# Mutating a minibinder against a bacterial PaaI family thioesterase

The starting design is a 64-residue minibinder that lays its four strands against a bacterial PaaI family thioesterase.

Target: MNRYHDYLKKIQSGEKALNPYLNYFGITLKDLGQGYACFQMPVRPEYLQGAGIMQGGLIVALADEAIAHAMMTQLNPEEDLTTIELKSNFLSSVAEGKLIAEAHVFKKGRSLMIGDCVVKNETGKSVCRVSATFLLLKRKTDHGVHVKNNNL

Starting design: GETVDATLNVPDKDGDFVRTPVRAEVLDLDEETRLAFVHARVTLRDEAGRTYPVDSWAYETLEN

Structure prediction before any mutation:
Amino acid sequence: MNRYHDYLKKIQSGEKALNPYLNYFGITLKDLGQGYACFQMPVRPEYLQGAGIMQGGLIVALADEAIAHAMMTQLNPEEDLTTIELKSNFLSSVAEGKLIAEAHVFKKGRSLMIGDCVVKNETGKSVCRVSATFLLLKRKTDHGVHVKNNNL
Amino acid sequence: GETVDATLNVPDKDGDFVRTPVRAEVLDLDEETRLAFVHARVTLRDEAGRTYPVDSWAYETLEN
């Protein structure tokens, strides 16, 4: 199993103590599938920037989590991932309610994974579109455990 | 292991996903959430028509 195996099982079950920053921002998983994840986050008053609309970096943080979880569902047993680049287009402001992030893996190459996410408000209006590049990292257990990722 | 019918998103040599119906081996299943870790070895075809094997793993929520 990859390093996210126990984590994915627990977050799918709704366990809230798994990731402190998700708990802090109220970011919760709504759905998970092959190369797909759906997350939501409330729009809280403390998330608003000086003009009274949601701070864009927090919207991107939600999308980054959604994309990362979509990618976790497609990892080989020895693979890990880290974010290289996020590109965002902010399409509408939001000041209340909640945000819904739907993410998909677009490509999985040898060294990189590409994914995207659309963040919508409660009425289904697109608030932000994000694309991301993640680096695939490979780890093998040294000196005593052989993980076969090509022979099952 | 147990096997199930699944359609896996299998990455080809260019990194594009090919949705592939397979008999997948269930490597682990969480009984409460039905989240499963599955594996299948599939044969894909490149642009030159040459076949090559791909091992594909995925997390999938199983029905029932």

Binder Asp28, Leu35 and Tyr59 meet the target helix bearing His5, Leu8 and Lys9. The first and fourth strands flank target Gln34, while binder Gly15, Asp16 and Phe17 lie along the target strand ending at Lys108. All structures and binding outcomes here are computed, and none comes from measurement. Mutations are always in the binder.

## Asp55 to Val

Asp55, on the fourth strand, has no steady target contact. The variant ranks far below the start and has no reliable docked pose, a result the contacts do not explain.

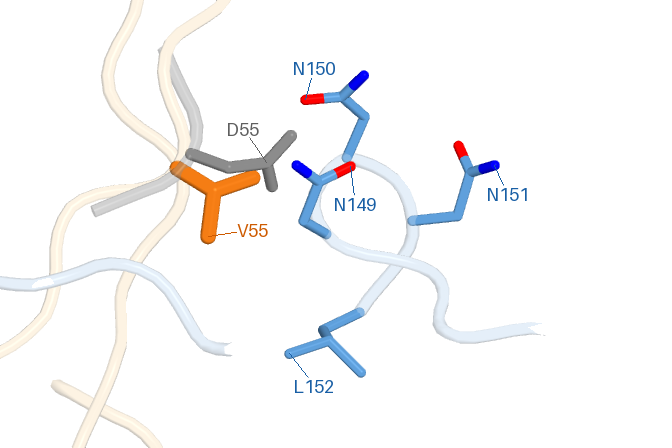
Asp55 to Val overlaid on the earlier pose near target Asn149 to Leu152, with the old side chain gray, the new orange and the target blue. The close-ups each come from a single predicted structure, whose polar contacts are dashed; only those that persist from model to model count as bonds in the text.

## His39 to Lys

His39, on the third strand, also lacks a lasting partner. Lysine is predicted to destabilize the complex greatly, leaving its arrangement uncertain. No lost contact accounts for this.

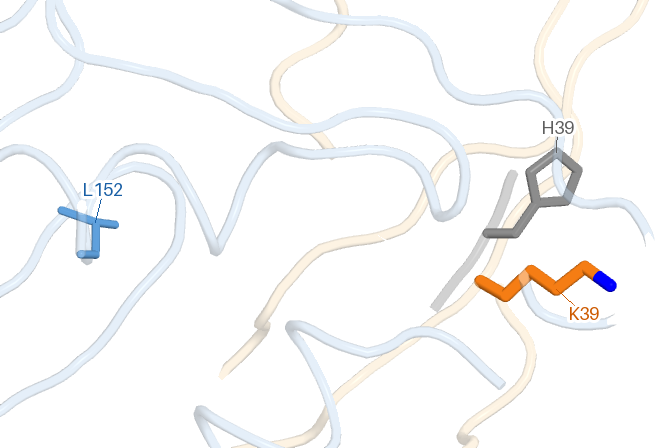
His39 to Lys near target Leu152.

## Pro11 to Phe, Leu27 to Met and Asp28 to Asn

Pro11 rests on target Lys108, and Leu27 grazes target Met1. Asp28 touches the target's Met1, hydrogen-bonds to its His5 and forms a salt bridge with its Lys9. This variant scores far below the start, with no dependable pose. Neutral asparagine cannot keep the salt bridge, though either other mutation could be responsible.

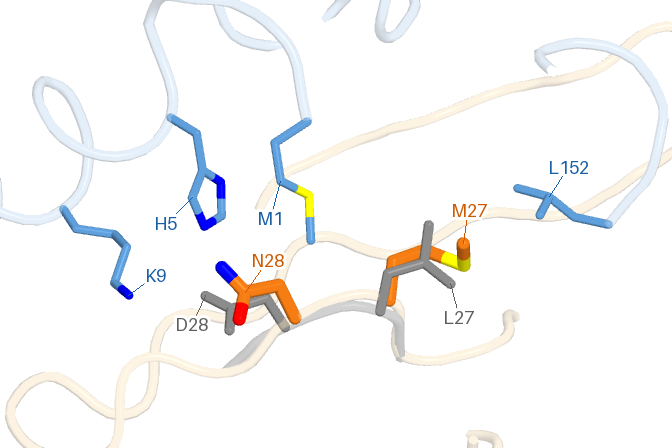
Asp28 to Asn and Leu27 to Met overlaid on the earlier pose, near target Met1, His5 and Lys9.

## Asp16 to Ala and Thr33 to Arg

Asp16 pairs with target Lys107, and Thr33, in a loop, touches target Gln12 and Ser13. The pair ranks much worse and cannot be placed with confidence. Removing a salt bridge and bringing arginine near a lysine-bearing helix may both hurt.

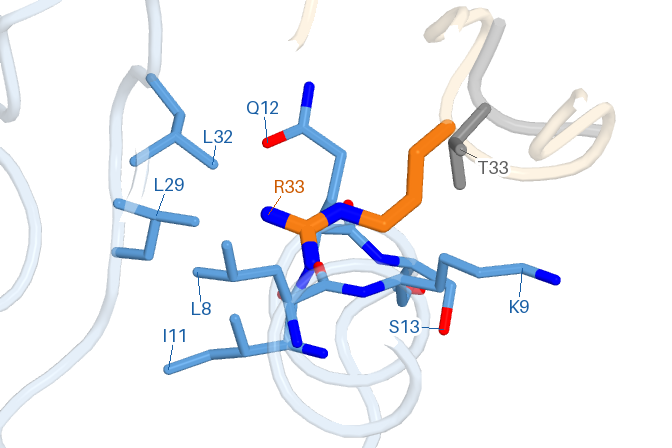
Thr33 to Arg overlaid on the earlier pose, near target Lys9, Gln12 and Ser13.

## Trp57 to Tyr

Trp57, on the fourth strand, lies against the target loop residues Asn76 and Pro77. Tyrosine scores above it and is carried forward. The partners are unchanged, so the smaller ring may simply fit this loop better.

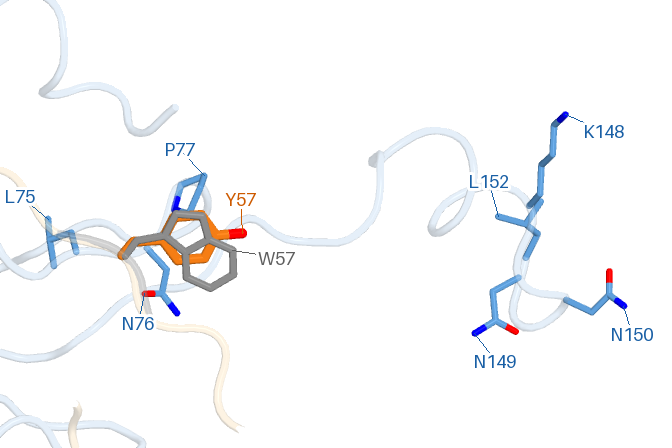
Trp57 to Tyr beside target Asn76 and Pro77.

## Asp14 to Glu, Asp28 to Lys and Glu60 to Gln

Asp14 brushes target Lys107, Asp28 engages target His5 and Lys9, and Glu60 hydrogen-bonds to target Gln34. The variant ranks far lower than the best design so far, without a trustworthy pose. Repulsion between the new lysine and target Lys9 is a plausible but untested cause.

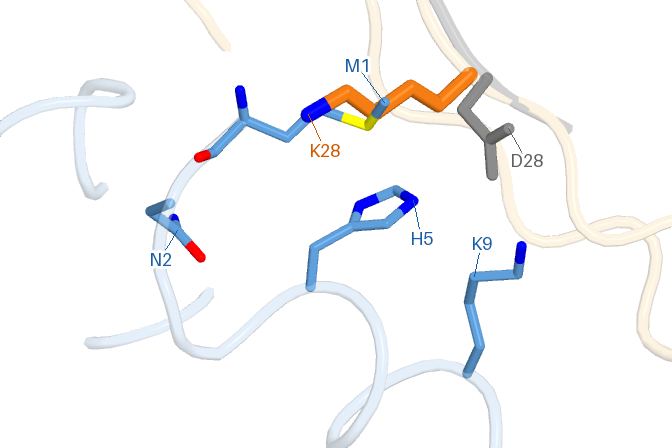
Asp28 to Lys overlaid on the earlier pose, near target His5 and Lys9.

## Glu60 to Leu and Thr61 to Tyr

On the fourth strand, Glu60 and Thr61 hydrogen-bond to target Gln34 and Gln12, respectively. The variant ranks about level and is set aside. Leu60 packs against Gln34, while Tyr61 keeps the Gln12 bond and reaches target Leu32. Binder Thr33 and Leu35 lose touch with target Ser13 and Lys9, perhaps cancelling any gain.

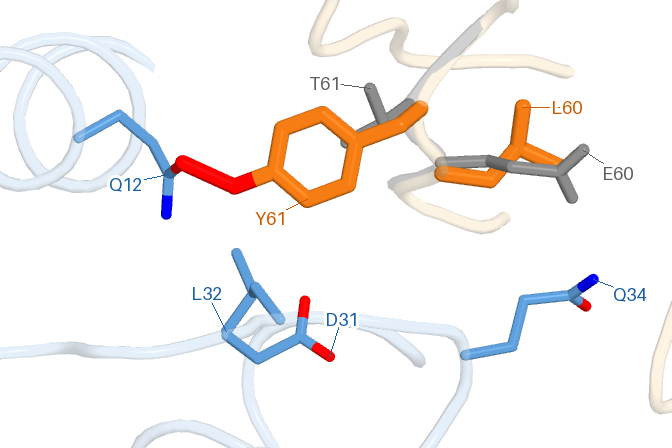
Thr61 to Tyr and Glu60 to Leu near target Gln12, Leu32 and Gln34.

## Tyr57 to Lys and Glu60 to Ser

Tyr57 covers target Asn76 and Pro77, and Glu60 bonds to target Gln34. Together the mutations score far below the best design so far, and no convincing pose emerges. Lysine offers no flat face to the proline, and serine may be too short to reach Gln34.

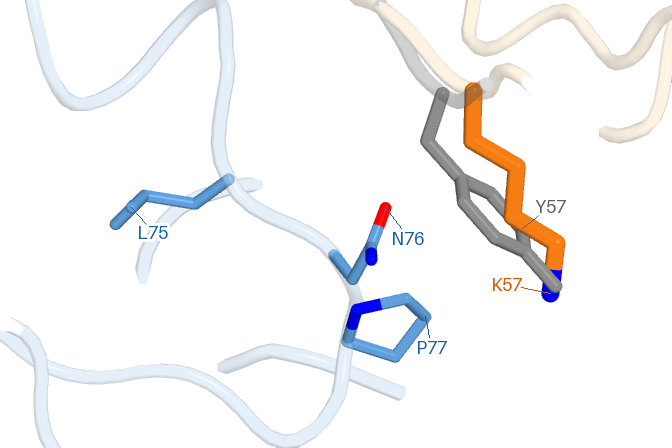
Tyr57 to Lys beside target Leu75, Asn76 and Pro77.

## Glu60 to Val and Thr61 to Ile

These mutations again replace the hydrogen-bonding partners of target Gln34 and Gln12. They are predicted to stabilize the complex, and both are kept. Val60 packs against Gln34, Ile61 only skims target Gln12 and Leu32, and binder Asn9 gains a backbone hydrogen bond to target Gln74. Both new residues branch at the beta carbon, which favors strands and may steady this one.

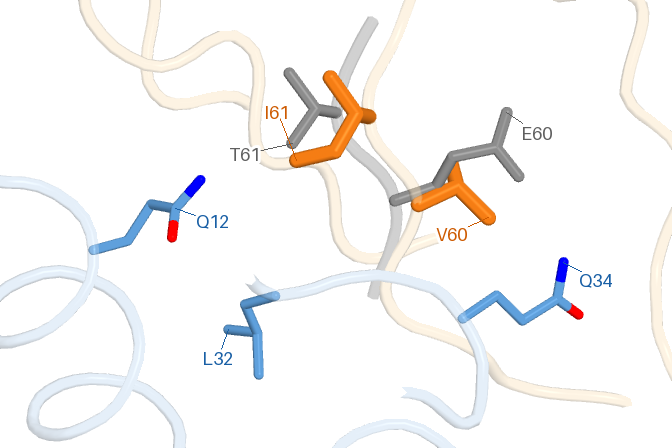
Thr61 to Ile and Glu60 to Val near target Gln12, Leu32 and Gln34.

## Phe17 to Trp and Leu35 to Gln

Phe17 spreads across target Gln74 and Val105 through Lys108, while Leu35 sits on target Leu8, Lys9 and Gln12. The variant ranks much lower. Trp17 trades some packing for backbone hydrogen bonds to Val105 and Phe106, and Gln35 retains only Gln12. Binder Asp28 and Tyr59 both lose their bonds to target His5, suggesting a loosened hold on the helix.

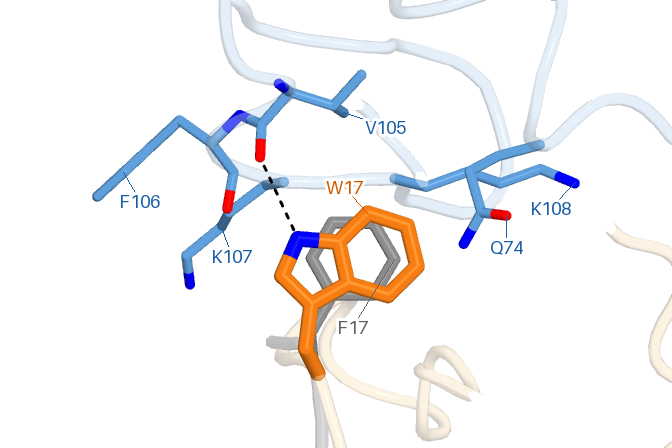
Phe17 to Trp near target Gln74 and Val105 to Lys108.

## Ala6 to Val, Val22 to Ala and Phe37 to Tyr

Ala6 and Val22 have no steady partners, whereas Phe37, on the third strand, now touches target Met1 and Pro77. The trio ranks higher and becomes the best design so far. Tyr37 stays on Met1 and hydrogen-bonds to the backbone of target Leu75, while binder Leu27 and Leu35 pick up packing on target Met1 and Leu32. The added hydroxyl is an appealing explanation, but the other two mutations could help indirectly.

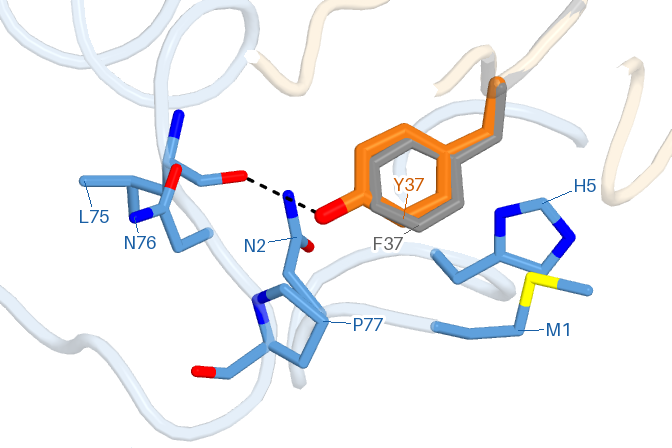
Phe37 to Tyr near target Met1, Leu75 and Pro77.

## Ala58 to Ile

Ala58, on the fourth strand, nestles against target Gln34. Isoleucine ranks worse, even though it also reaches target Gln74. The extra contact brings no predicted benefit, and the cause of the drop is unclear.

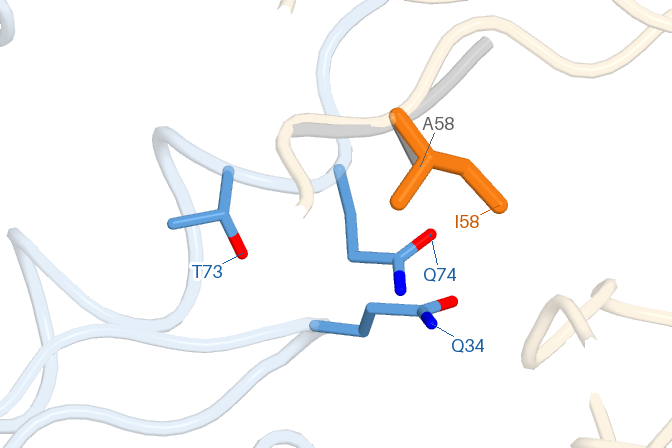
Ala58 to Ile near target Gln34, Thr73 and Gln74.

## Asp28 to Glu and Thr33 to Asp

Asp28 bonds to target His5 and Lys9, and Thr33 touches target Gln12 and Ser13. These mutations are predicted to destabilize the complex severely. Glu28 still packs against the target but loses both the hydrogen bond and the salt bridge, and Asp33 finds no steady partner. Charge alone seems insufficient at position 28, although the two effects cannot be separated.

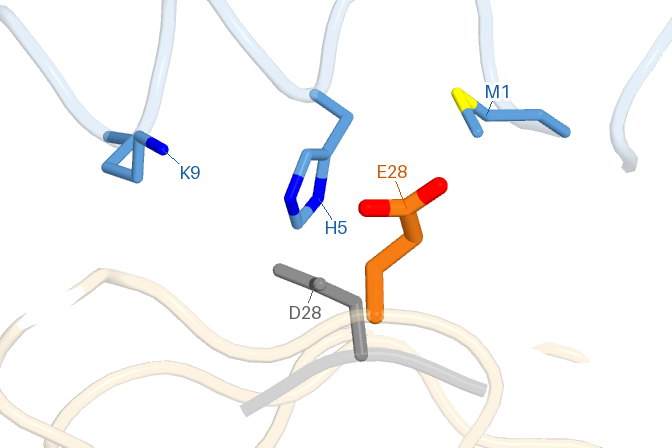
Asp28 to Glu near target Met1, His5 and Lys9.

## Ile61 to Phe

Ile61 makes only glancing contact with target Gln12 and Leu32. Phenylalanine scores below it. The ring packs against both, but binder Leu35 loses target Leu8 and Leu32. As with tyrosine here, a large ring appears to gain contact at Leu35's expense.

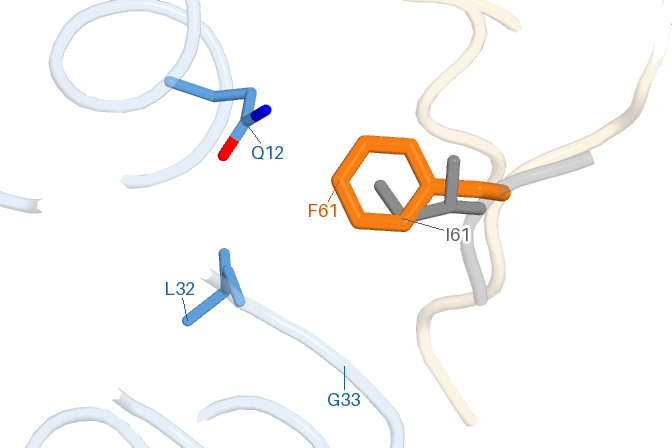
Ile61 to Phe near target Gln12 and Leu32.

## Pro11 to Glu, Gly15 to Glu and Tyr59 to Ile

Pro11 touches target Lys108, and Gly15 pairs with its backbone. Tyr59 contacts the target's Asn2, His5, Leu8 and Thr73, hydrogen-bonding to His5 and, through its backbone, to Thr73. The variant ranks far worse. Glu11 stays on Lys108, but Glu15 shifts to target Gly109 and Arg110. Ile59 loses Asn2, Leu8 and the His5 bond, so damage at two sites probably contributes.

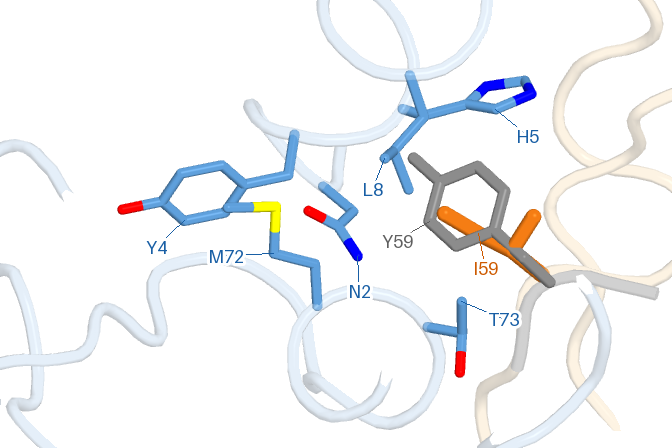
Tyr59 to Ile near target Asn2, His5, Leu8 and Thr73.

## Ser56 to Pro and Ala58 to Ile

Ser56 has no steady contact, and Ala58 meets target Gln34. The pair ranks lower. Pro56 gains no partner, and Ile58 again extends to target Gln74. Proline usually suits strands poorly, but isoleucine alone gave a similar drop.

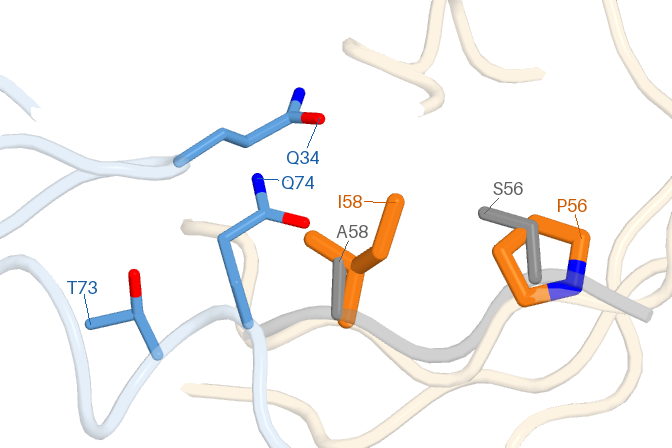
Ala58 to Ile and Ser56 to Pro near target Gln34 and Gln74.

## Leu27 to Val

Leu27, on the second strand, leans on target Met1. Valine leaves the ranking essentially unchanged and is not adopted. It keeps that contact, so a shorter nonpolar side chain seems sufficient.

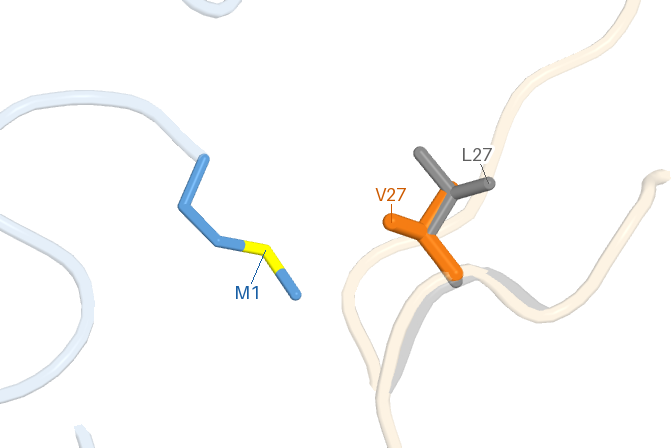
Leu27 to Val beside target Met1.

## Phe17 to Leu, Glu25 to Arg and Ala58 to Ile

Phe17 spans target Gln74 and Val105 through Lys108, Glu25 has no steady partner, and Ala58 touches target Gln34. This variant scores about the same and is not kept. Leu17 retains only Val105, Arg25 stays unengaged, and Ile58 meets just Gln34. New backbone hydrogen bonds from binder Asn9 and Asp14 to target Gln74 and Lys107 may compensate for the lost ring.

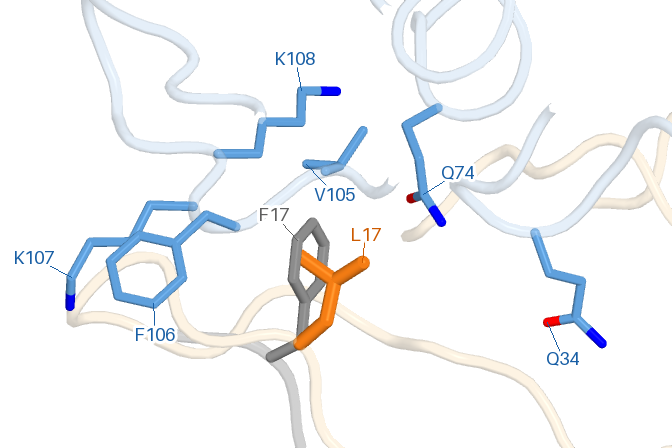
Phe17 to Leu near target Gln74 and Val105 to Lys108.

## Asp14 to Asn

Asp14 sits in a loop, just within reach of target Lys107. Asparagine makes no real difference to the ranking and is not retained. The contact stays faint, suggesting that this charge matters little.

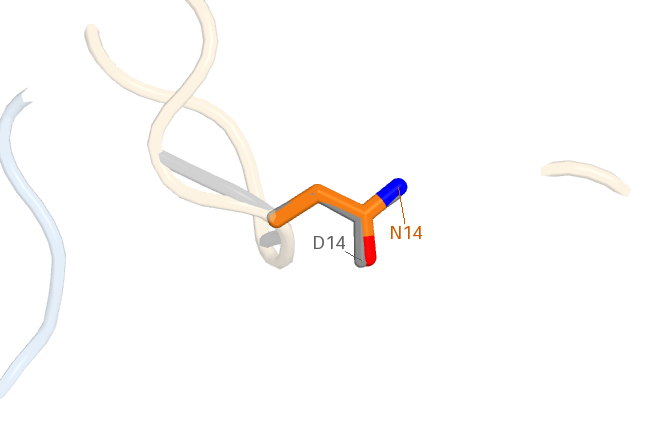
Asp14 to Asn, with no target residue close enough to draw.

## The final design and what the predictions favor

The best design overall carries Ala6 to Val, Val22 to Ala, Phe37 to Tyr, Trp57 to Tyr, Glu60 to Val and Thr61 to Ile. It ranks far above the start, with a confidently predicted interface.

Final design: GETVDVTLNVPDKDGDFVRTPARAEVLDLDEETRLAYVHARVTLRDEAGRTYPVDSYAYVILEN

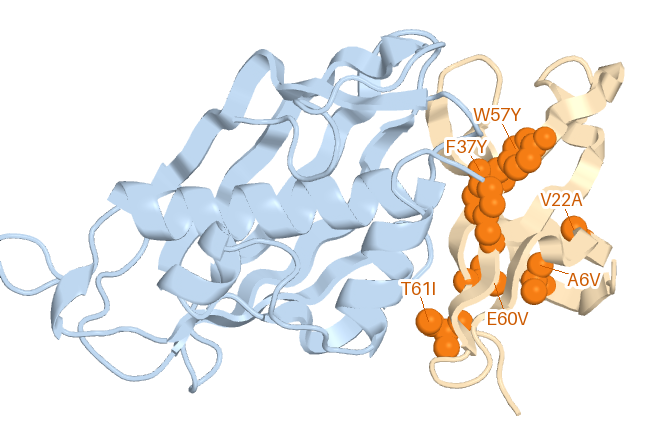
The final complex, with the target pale blue, the binder pale orange and the mutated side chains as orange spheres.

Against the target's first helix, the predictions favor binder Asp28 for His5 and Lys9, nonpolar Leu35 for Leu8, small Thr33 for Gln12, and Tyr59 for its ring and hydroxyl. Every variant altering one of these ranks far lower, though each includes other mutations.

Along the target's Leu75 to Pro77 loop, they favor tyrosines at binder positions 37 and 57, with only the latter tested alone. Near target Gln34 and Leu32, they favor small Ala58 followed by beta-branched Val60 and Ile61. Beside target Lys107 and Lys108, the best design keeps Gly15's backbone pairing, Asp16's salt bridge and Phe17's packing, although leucine can replace Phe17 in one combination.

The predictions argue against large rings at position 61, and against assuming that a residue without steady target contact is free to change, as Asp55 to Val and His39 to Lys show.